Q: The target is the methyl-viologen-reducing hydrogenase delta subunit from Bacillota.

Target sequence: MNNQNSFEPKLVVFCCENSGLLAAEQAGKMQLCYPDRVDLIKLPCAGKIDVIYFLKALEKGADGAILLACHQENCRFLKGNSRAGQRVVQVKKMLKEIGIEEERVGIYYIAGNMGHEFVEIVRGMYDKLREMGPNPGKVIK

Starting nanobody: QVQLVESGGGLVQPGRSLRLSCAASGYTLYNFYMAWYRQAPGKQRELVASIGPFDRTYYADSVKGRFTISRDNGKNTVYLQMNSLKPEDTAVYYCNVNGDEYWGQGTQVTVSS

Predicted starting complex, target first:
């Protein structure tokens, strides 16, 4: 039996209330489909993300975790130096140090009216995780 | 503030090609949806093409098969290759990030016999 052919990843998506979550709601209204093993977690804003949120998601069995945030007019000039972007970079560095693929976490910028784009990001990340295979951190208990 | 600069427009005959460029400064484009829009005189701005973080592309029906959107992350630039140009493609072309309300001056494309 080939476990690679049966692997379906678990993806956690942190959604900023005024962007990613609204886009997810729009996708639902449009009856757009994405994989069942995607958990949406609401945040009041992207600035409330913490490194520990990503780490706990992976520890509890997620194969990947991403943040869908709005871009702020001034934040996109900071070359990903926004608070949320910096936290994702920090998580990637920590994952690399312990032998977990840094690509299992990410941040993507989306507006609340972008329902199709929400689905494309979620599907794209899901497919990427399927190719990477199970999160090796699940065995670190 | 994000600076997006469109270039590459011009006056061309039907059937010819142009390549538009959208260069960004101040941030990387990889994590964003980028789009080209166009606006002809007296008409509303319309989406022409878009490219997302996982390189998924979308095209308006009127340009499918003729236009190609792409990006070069090393140059932090998004391109619109426009082949087989028609008079109805005449417009000011704009690039935009995630449907942002901020719009530059754009680049004029005129297709005329």
């Amino acid at each position: 039996m080939n476990n690679q052919n049966s692997f379906e990843p678990k993806l956690v998506v942190f959604c900023c209330e005024n962007s990613g979550l609204l886009a997810a709601e729009q996708a639902g209204k449009m009856q757009l489909c994405y994989p069942d093993r995607v958990d949406l977690i609401k945040l009041p804003c992207a600035g409330k993300i913490d490194v520990i949120y990503f780490l706990k998601a992976l520890e509890k069995g997620a194969d990947g975790a991403i943040l869908l945030a709005c871009h702020q007019e001034n934040c996109r000039f900071l070359k990903g130096n926004s608070r949320a972007g910096q936290r994702v970079v920090q998580v990637k560095k920590m994952l690399k140090e312990i032998g977990i693929e840094e690509e299992r976490v990410g941040i993507y910028y989306i507006a609340g009216n972008m329902g199709h784009e929400f689905v494309e990001i979620v599907r794209g990340m899901y497919d990427k995780l399927r190719e990477m295979g199970p999160n090796p951190g699940k065995v670190i208990k | 503030q994000v600076q997006l600069v469109e270039s590459g427009g011009g006056l061309v005959q039907p059937g010819r090609s142009l390549r538009l460029s959208c260069a960004a400064s101040g941030y990387t484009l990889y994590n964003f949806y980028m789009a080209w829009y166009r606006q002809a005189p007296g008409k509303q701005r319309e989406l022409v093409a878009s490219i997302g973080p996982f390189d998924r592309t979308y095209y308006a029906d009127s340009v499918k098969g003729r236009f190609t959107i792409s990006r070069d992350n090393g140059k932090n630039t998004v391109y619109l290759q426009m082949n087989s140009l028609k008079p109805e493609d005449t417009a000011v072309y704009y690039c935009n990030v995630n449907g942002d309300e901020y719009w530059g001056q754009g680049t004029q494309v005129t297709v005329s016999s």

All structures and binding effects here are computed predictions, not measurements.

Trial 1 makes Tyr27Ser/Phe54Asn in the nanobody, numbered sequentially. Tyr27 in CDR1 has no stable contact, while Phe54 in CDR2 lies against target Tyr108, Ile121, Gly124 and Met125. What happens?

A: The modelled interaction gets much weaker, and the nanobody cannot be placed reliably. A small, polar asparagine probably cannot cover that hydrophobic patch, though Ser27 may share the blame. The starting design remains the reference, the best so far.

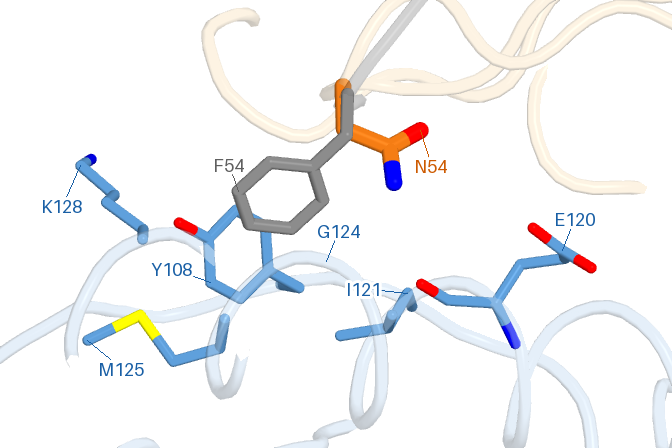
Phe54Asn laid onto the earlier pose, with the old side chain gray, the new one orange and target residues, including Tyr108, Ile121 and Met125, blue. Only one of the repeated predictions is pictured each time, with dashes for its possible hydrogen bonds; the discussion ignores those that don't recur across predictions.

Q: Trial 2 is Tyr27Asp/Tyr33Phe. Tyr33 in CDR1 touches the target's Met114, Glu117 and Ile121 and hydrogen-bonds to the Glu117 backbone. How does it compare?

A: It is superior by the score and becomes the reference. Phe33 gives up the hydrogen bond but keeps the packing and adds target Glu120, suggesting that the ring matters more than the hydroxyl. The nanobody's Asp27 and Tyr102 both gain hydrogen bonds to target His71, so the credit cannot be divided.

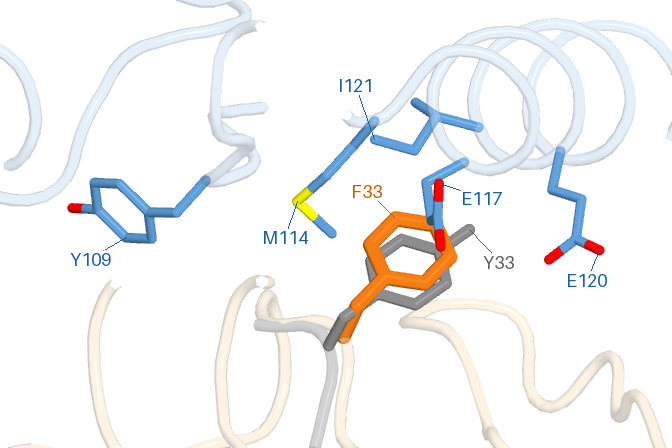
Tyr33Phe beside target Met114, Glu117, Glu120 and Ile121.

Q: Trial 3 changes CDR3 with Asn98Lys/Tyr102Asn. Asn98 rests on target Tyr109, and Tyr102 packs against and hydrogen-bonds to target His71. What follows?

A: The modelled interaction gets stronger, and both substitutions are carried forward. The pose shifts: Lys98 meets target Met114 and forms a salt bridge with Glu117, while Phe33 gains target Ile110. Asn102 has no lasting contact, and Asp27 loses its bond to His71. The new charge pair plausibly outweighs those losses, though it is not tested alone.

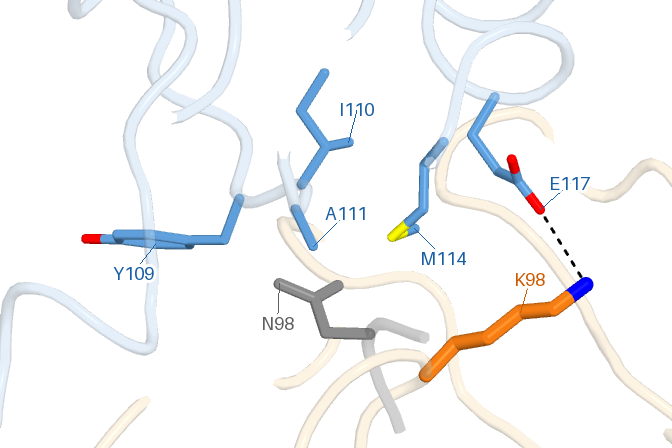
Asn98Lys near target Tyr109, Met114 and Glu117.

Q: Trial 4 is Asn31Asp/Phe33Met/Gly52Gln. Asn31 in CDR1 contacts target Tyr108 and Tyr109 and hydrogen-bonds to the backbones of Ile107 and Tyr109. Phe33 sits among target Ile110, Met114, Glu117, Glu120 and Ile121, and Gly52 in CDR2 grazes Glu120. What is the result?

A: This variant is far inferior by the score, with no dependable pose. Methionine may fill the ring's site poorly, or glutamine may crowd the space glycine leaves, but the three changes cannot be separated.

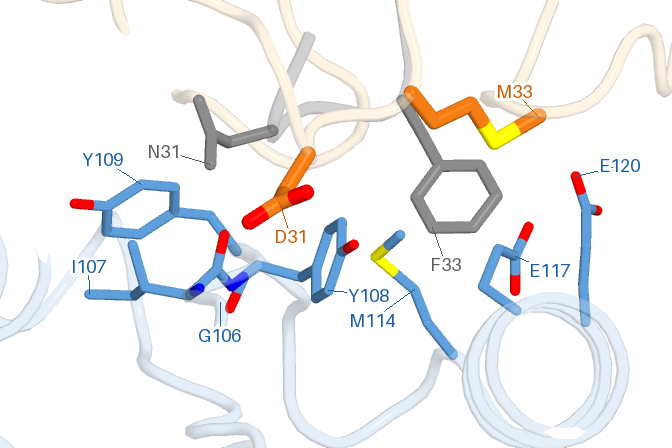
Asn31Asp/Phe33Met laid onto the earlier pose, near target Ile107, Tyr109, Met114 and Glu117.

Q: Trial 5 tries Asn31Glu/Phe32Tyr. Asn31 lies along the target strand from Ile107 to Tyr109, and its CDR1 neighbour Phe32 leans on Tyr109. What does this do?

A: The modelled interaction is about unchanged, so the reference stays. Glu31 loses the hydrogen bond to target Ile107 but packs there and on Tyr109, keeping the backbone-to-backbone bond with the latter. Tyr32 also contacts Tyr109. A main-chain bond needs no particular side chain, which may explain the tolerance.

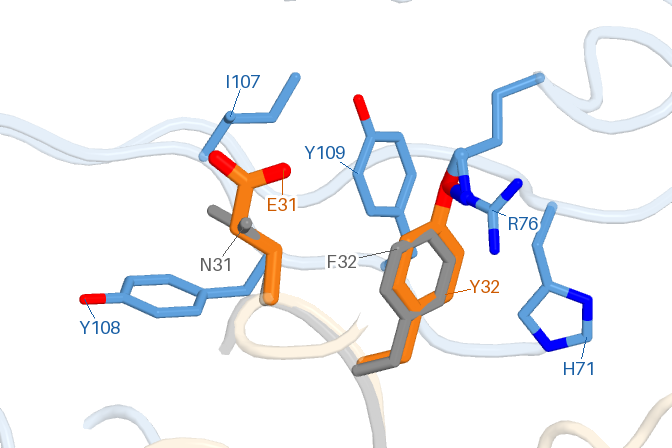
Asn31Glu/Phe32Tyr with target His71, Ile107, Tyr108 and Tyr109.

Q: Trial 6 replaces the same two residues along that strand with Asn31Leu/Phe32Met. How do nonpolar side chains fare?

A: They are roughly level with the reference by the score and are not kept. Leu31 touches target Tyr108 and Tyr109, Met32 touches Tyr109, and the backbone pairing survives. Asn31's bond to target Ile107 again appears dispensable.

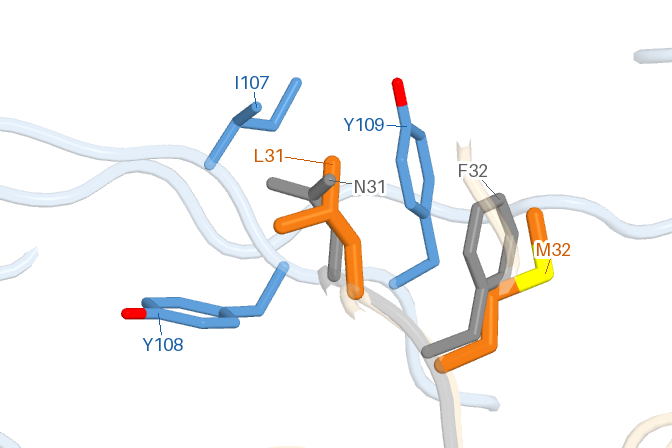
Asn31Leu/Phe32Met along target Ile107, Tyr108 and Tyr109.

Q: Trial 7 is Phe33Leu/Gly52Val/Phe54Thr. Both phenylalanines bear on target Ile121 and its surroundings, and Gly52 just reaches Glu120. What is predicted?

A: A much weaker modelled interaction, without a trustworthy pose. Shrinking both rings probably removes much of the hydrophobic contact, and a branched valine may fit badly at position 52.

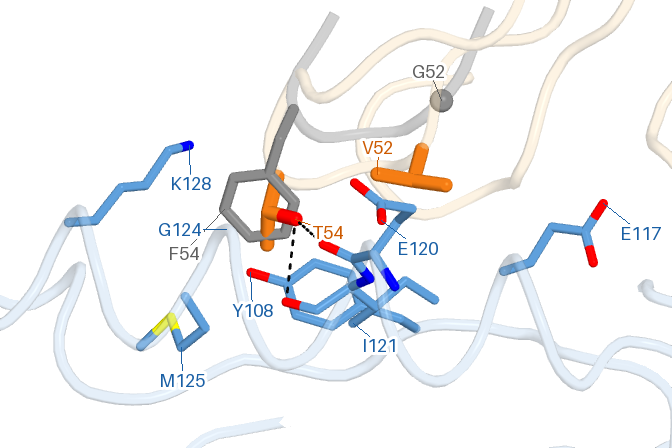
Gly52Val/Phe54Thr near target Tyr108, Glu120, Ile121 and Met125.

Q: Trial 8 makes Phe54Arg/Arg56His in CDR2. Phe54 covers the patch between target Tyr108 and Met125, while Arg56 lies on Glu120, close to the target's similarly charged Arg123. How does it come out?

A: The variant is far inferior by the score. His56 still touches target Glu120. Arg54 contacts Gly124 and hydrogen-bonds to its backbone, but loses Tyr108, Ile121 and Met125 and brings a positive charge near target Lys128. Lost packing and repulsion likely outweigh the new bond.

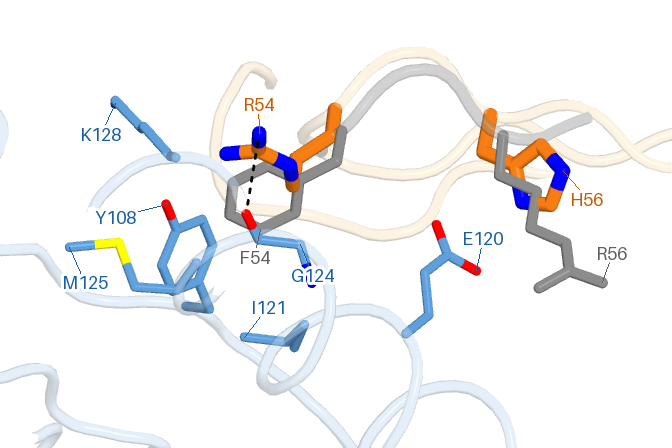
Phe54Arg/Arg56His with target Tyr108, Glu120, Gly124 and Lys128.

Q: Trial 9 is Asn31Tyr/Phe33Leu/Gly99Asp. Asn31 pairs with the target strand, Phe33 spans Ile110 to Ile121, and Gly99 in CDR3 brushes target His71 and Met114. What happens?

A: The modelled interaction weakens greatly. Tyr31 packs on target Ile107 and Tyr109 with the backbone bond intact, and Asp99 meets Met114. The nanobody's Tyr30 gains target Tyr108, and Arg56 gains a salt bridge to target Asp127. Leu33, however, retains only Glu117, making lost hydrophobic packing the leading suspect.

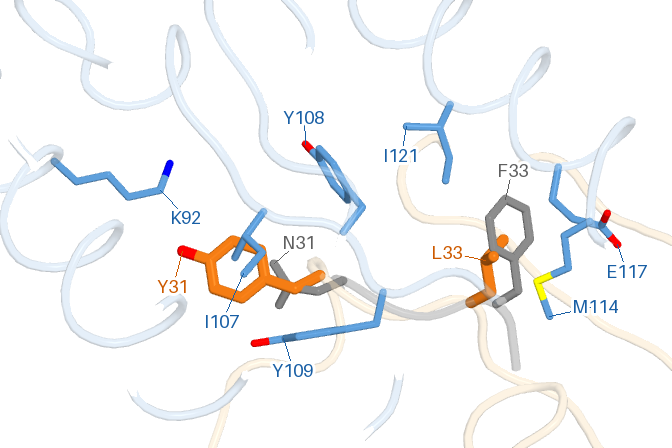
Asn31Tyr/Phe33Leu near target Ile107, Tyr109, Glu117 and Ile121.

Q: Trial 10 tries Phe32Ile/Phe54Tyr. Phe32 touches target Tyr109, and Phe54 touches Tyr108, Ile121, Gly124 and Met125. What is the outcome?

A: It is inferior by the score. Ile32 still meets Tyr109, and Tyr54 keeps the ring's partners while adding a hydrogen bond to target Tyr108, so the contacts do not explain the decline. Burying a hydroxyl or branching position 32 might carry a cost.

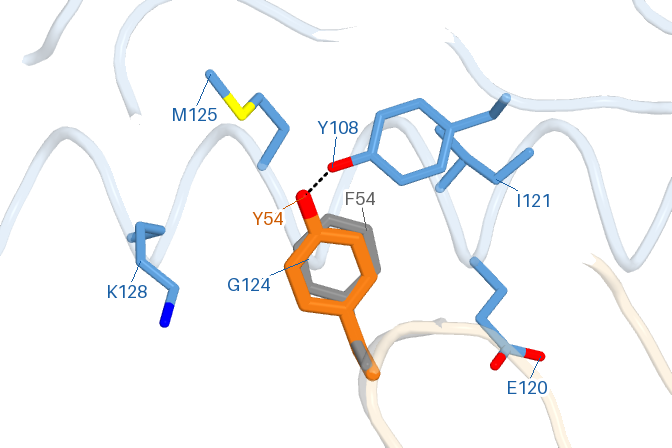
Phe54Tyr against target Tyr108, Ile121, Gly124 and Met125.

Q: Trial 11 is Tyr30Phe/Pro53Gly. Tyr30 in CDR1 has no consistent partner, and Pro53 in CDR2 rests against target Tyr108. What changes?

A: The modelled interaction becomes much weaker. Phe30 also lacks a steady partner, Gly53 hardly reaches Tyr108, and Phe33 loses target Ile110. Proline probably supplies both packing and loop rigidity that glycine cannot, although an effect of Phe30 is possible.

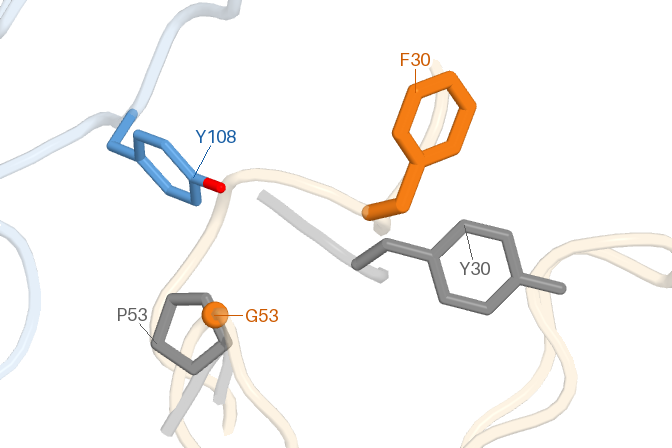
Tyr30Phe/Pro53Gly with target Tyr108.

Q: Trial 12 makes Asp27Tyr/Asn31Glu/Phe32Tyr. Asp27 only skims target Tyr109, Asn31 bonds to the Ile107 and Tyr109 backbones, and Phe32 packs on Tyr109. How does it compare?

A: The modelled interaction strengthens, making this the reference. Glu31 behaves as in trial 5, Tyr32 now reaches target His71 as well as Tyr109, and the nanobody's Tyr58 packs against and hydrogen-bonds to target Glu120. Only Tyr27 distinguishes this design from trial 5, so restoring it helps in this setting. It has no stable target contact and may act by shaping CDR1.

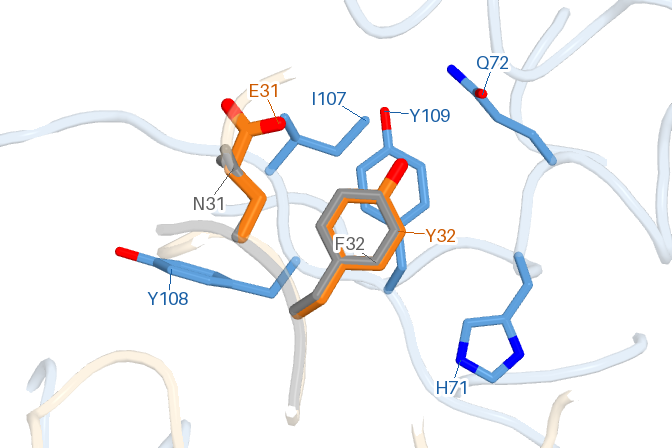
Asn31Glu/Phe32Tyr beside target His71, Ile107 and Tyr109.

Q: Trial 13 is Glu31Leu/Gly52Asn/Asn102Tyr. Glu31 lies on target Ile107 and Tyr109, Gly52 grazes Glu120, and Asn102 grazes Glu73. What follows?

A: The design is far inferior by the score. Leu31 packs on target Tyr108 and Tyr109 and keeps the backbone bond, while Tyr102 scarcely touches Glu73. Asn52 hydrogen-bonds to target Glu120, but Arg56 loses its packing there and Tyr58 its hydrogen bond. Since Leu31 is tolerated in trial 6, disruption of CDR2 by Asn52 seems the likeliest cause.

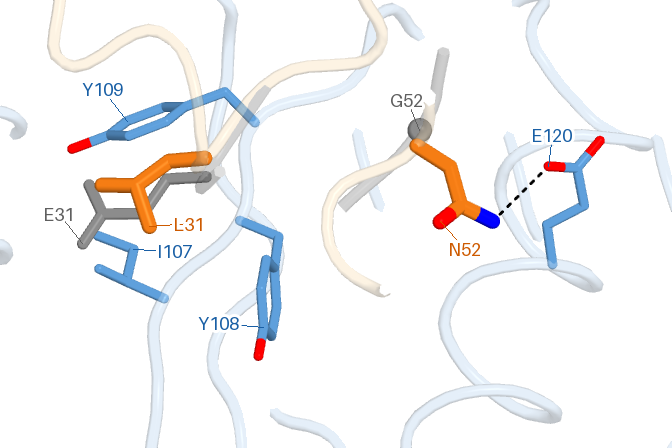
Glu31Leu/Gly52Asn near target Tyr108, Tyr109 and Glu120.

Q: Trial 14 makes Tyr32Leu/Lys98Ser. Tyr32 contacts target His71 and Tyr109, while Lys98 has a backbone hydrogen bond to His71 and a salt bridge to Glu117. What is predicted?

A: The modelled interaction gets far weaker, and the pose moves. Leu32 keeps only Tyr109, and Ser98 merely brushes His71 and Met114. Tyr27 picks up target Phe77, while Tyr58 stops packing on Glu120. Losing the salt bridge and the hold on His71 probably accounts for much of the drop.

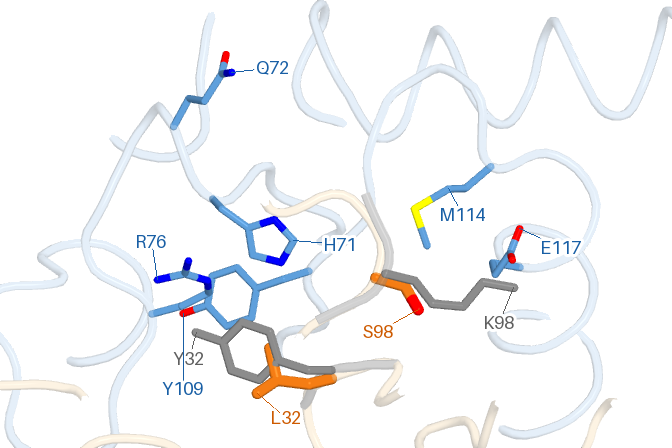
Tyr32Leu/Lys98Ser with target His71, Tyr109, Met114 and Glu117.

Q: Trial 15 is Phe33Asn/Phe54Met/Val97Ser. The two rings occupy their patches around target Ile121, and Val97 in CDR3 packs on His71. How does it fare?

A: By the score, it is far inferior. Met54 keeps the ring's partners, Ser97 hydrogen-bonds to His71, and Pro53 gains target Ile121. Asn33 holds only Met114 and Glu117, losing Ile110, Glu120 and Ile121. That again suggests position 33 needs a ring, though the other substitutions may contribute.

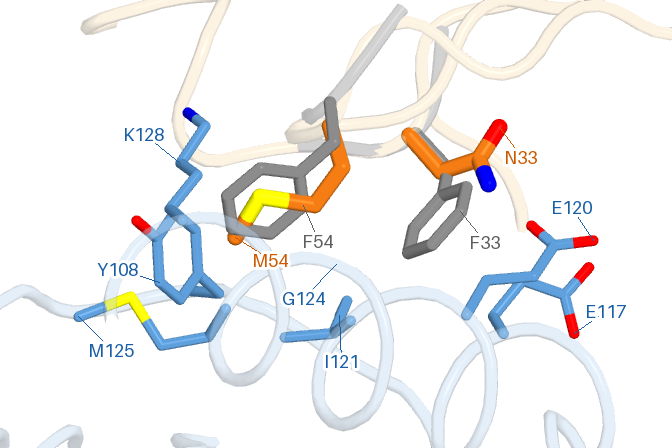
Phe33Asn/Phe54Met near target Tyr108, Glu117, Ile121 and Met125.

Q: Which design is best overall?

A: The trial 12 design, carrying Asn31Glu/Phe32Tyr/Tyr33Phe/Asn98Lys/Tyr102Asn, with position 27 back to tyrosine. It is far superior to the start by the score, and its interface is confidently predicted.

Final nanobody: QVQLVESGGGLVQPGRSLRLSCAASGYTLYEYFMAWYRQAPGKQRELVASIGPFDRTYYADSVKGRFTISRDNGKNTVYLQMNSLKPEDTAVYYCNVKGDENWGQGTQVTVSS

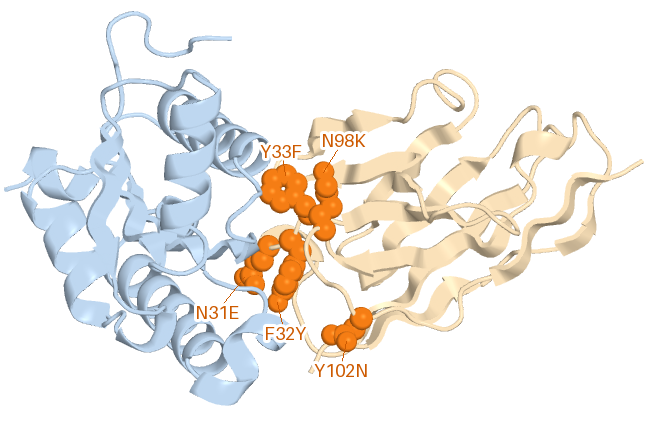
The whole final complex, with the target pale blue, the nanobody pale orange and side chains that differ from the start as orange spheres.

Q: What does this target want from a binder?

A: The predictions favor two phenylalanines around target Ile121: Phe33 toward Ile110 and Met114, and Phe54 toward Tyr108, Gly124 and Met125. Pro53 adds packing on Tyr108. Binder position 31 pairs through its backbone with target Tyr109 and accepts several side chains, while Tyr32 bridges Tyr109 and His71, which Val97 also contacts. A positive Lys98 complements target Glu117, and Arg56 and Tyr58 engage Glu120. Tyr27 appears to help indirectly.

The predictions disfavor non-aromatic residues at 33, replacing Phe54, especially with a positive charge near target Lys128, any side chain tried at Gly52, glycine at 53 and serine at 98. These lessons are inferred from combined substitutions, but repeatedly a new hydrogen bond fails to rescue a design that loses established packing.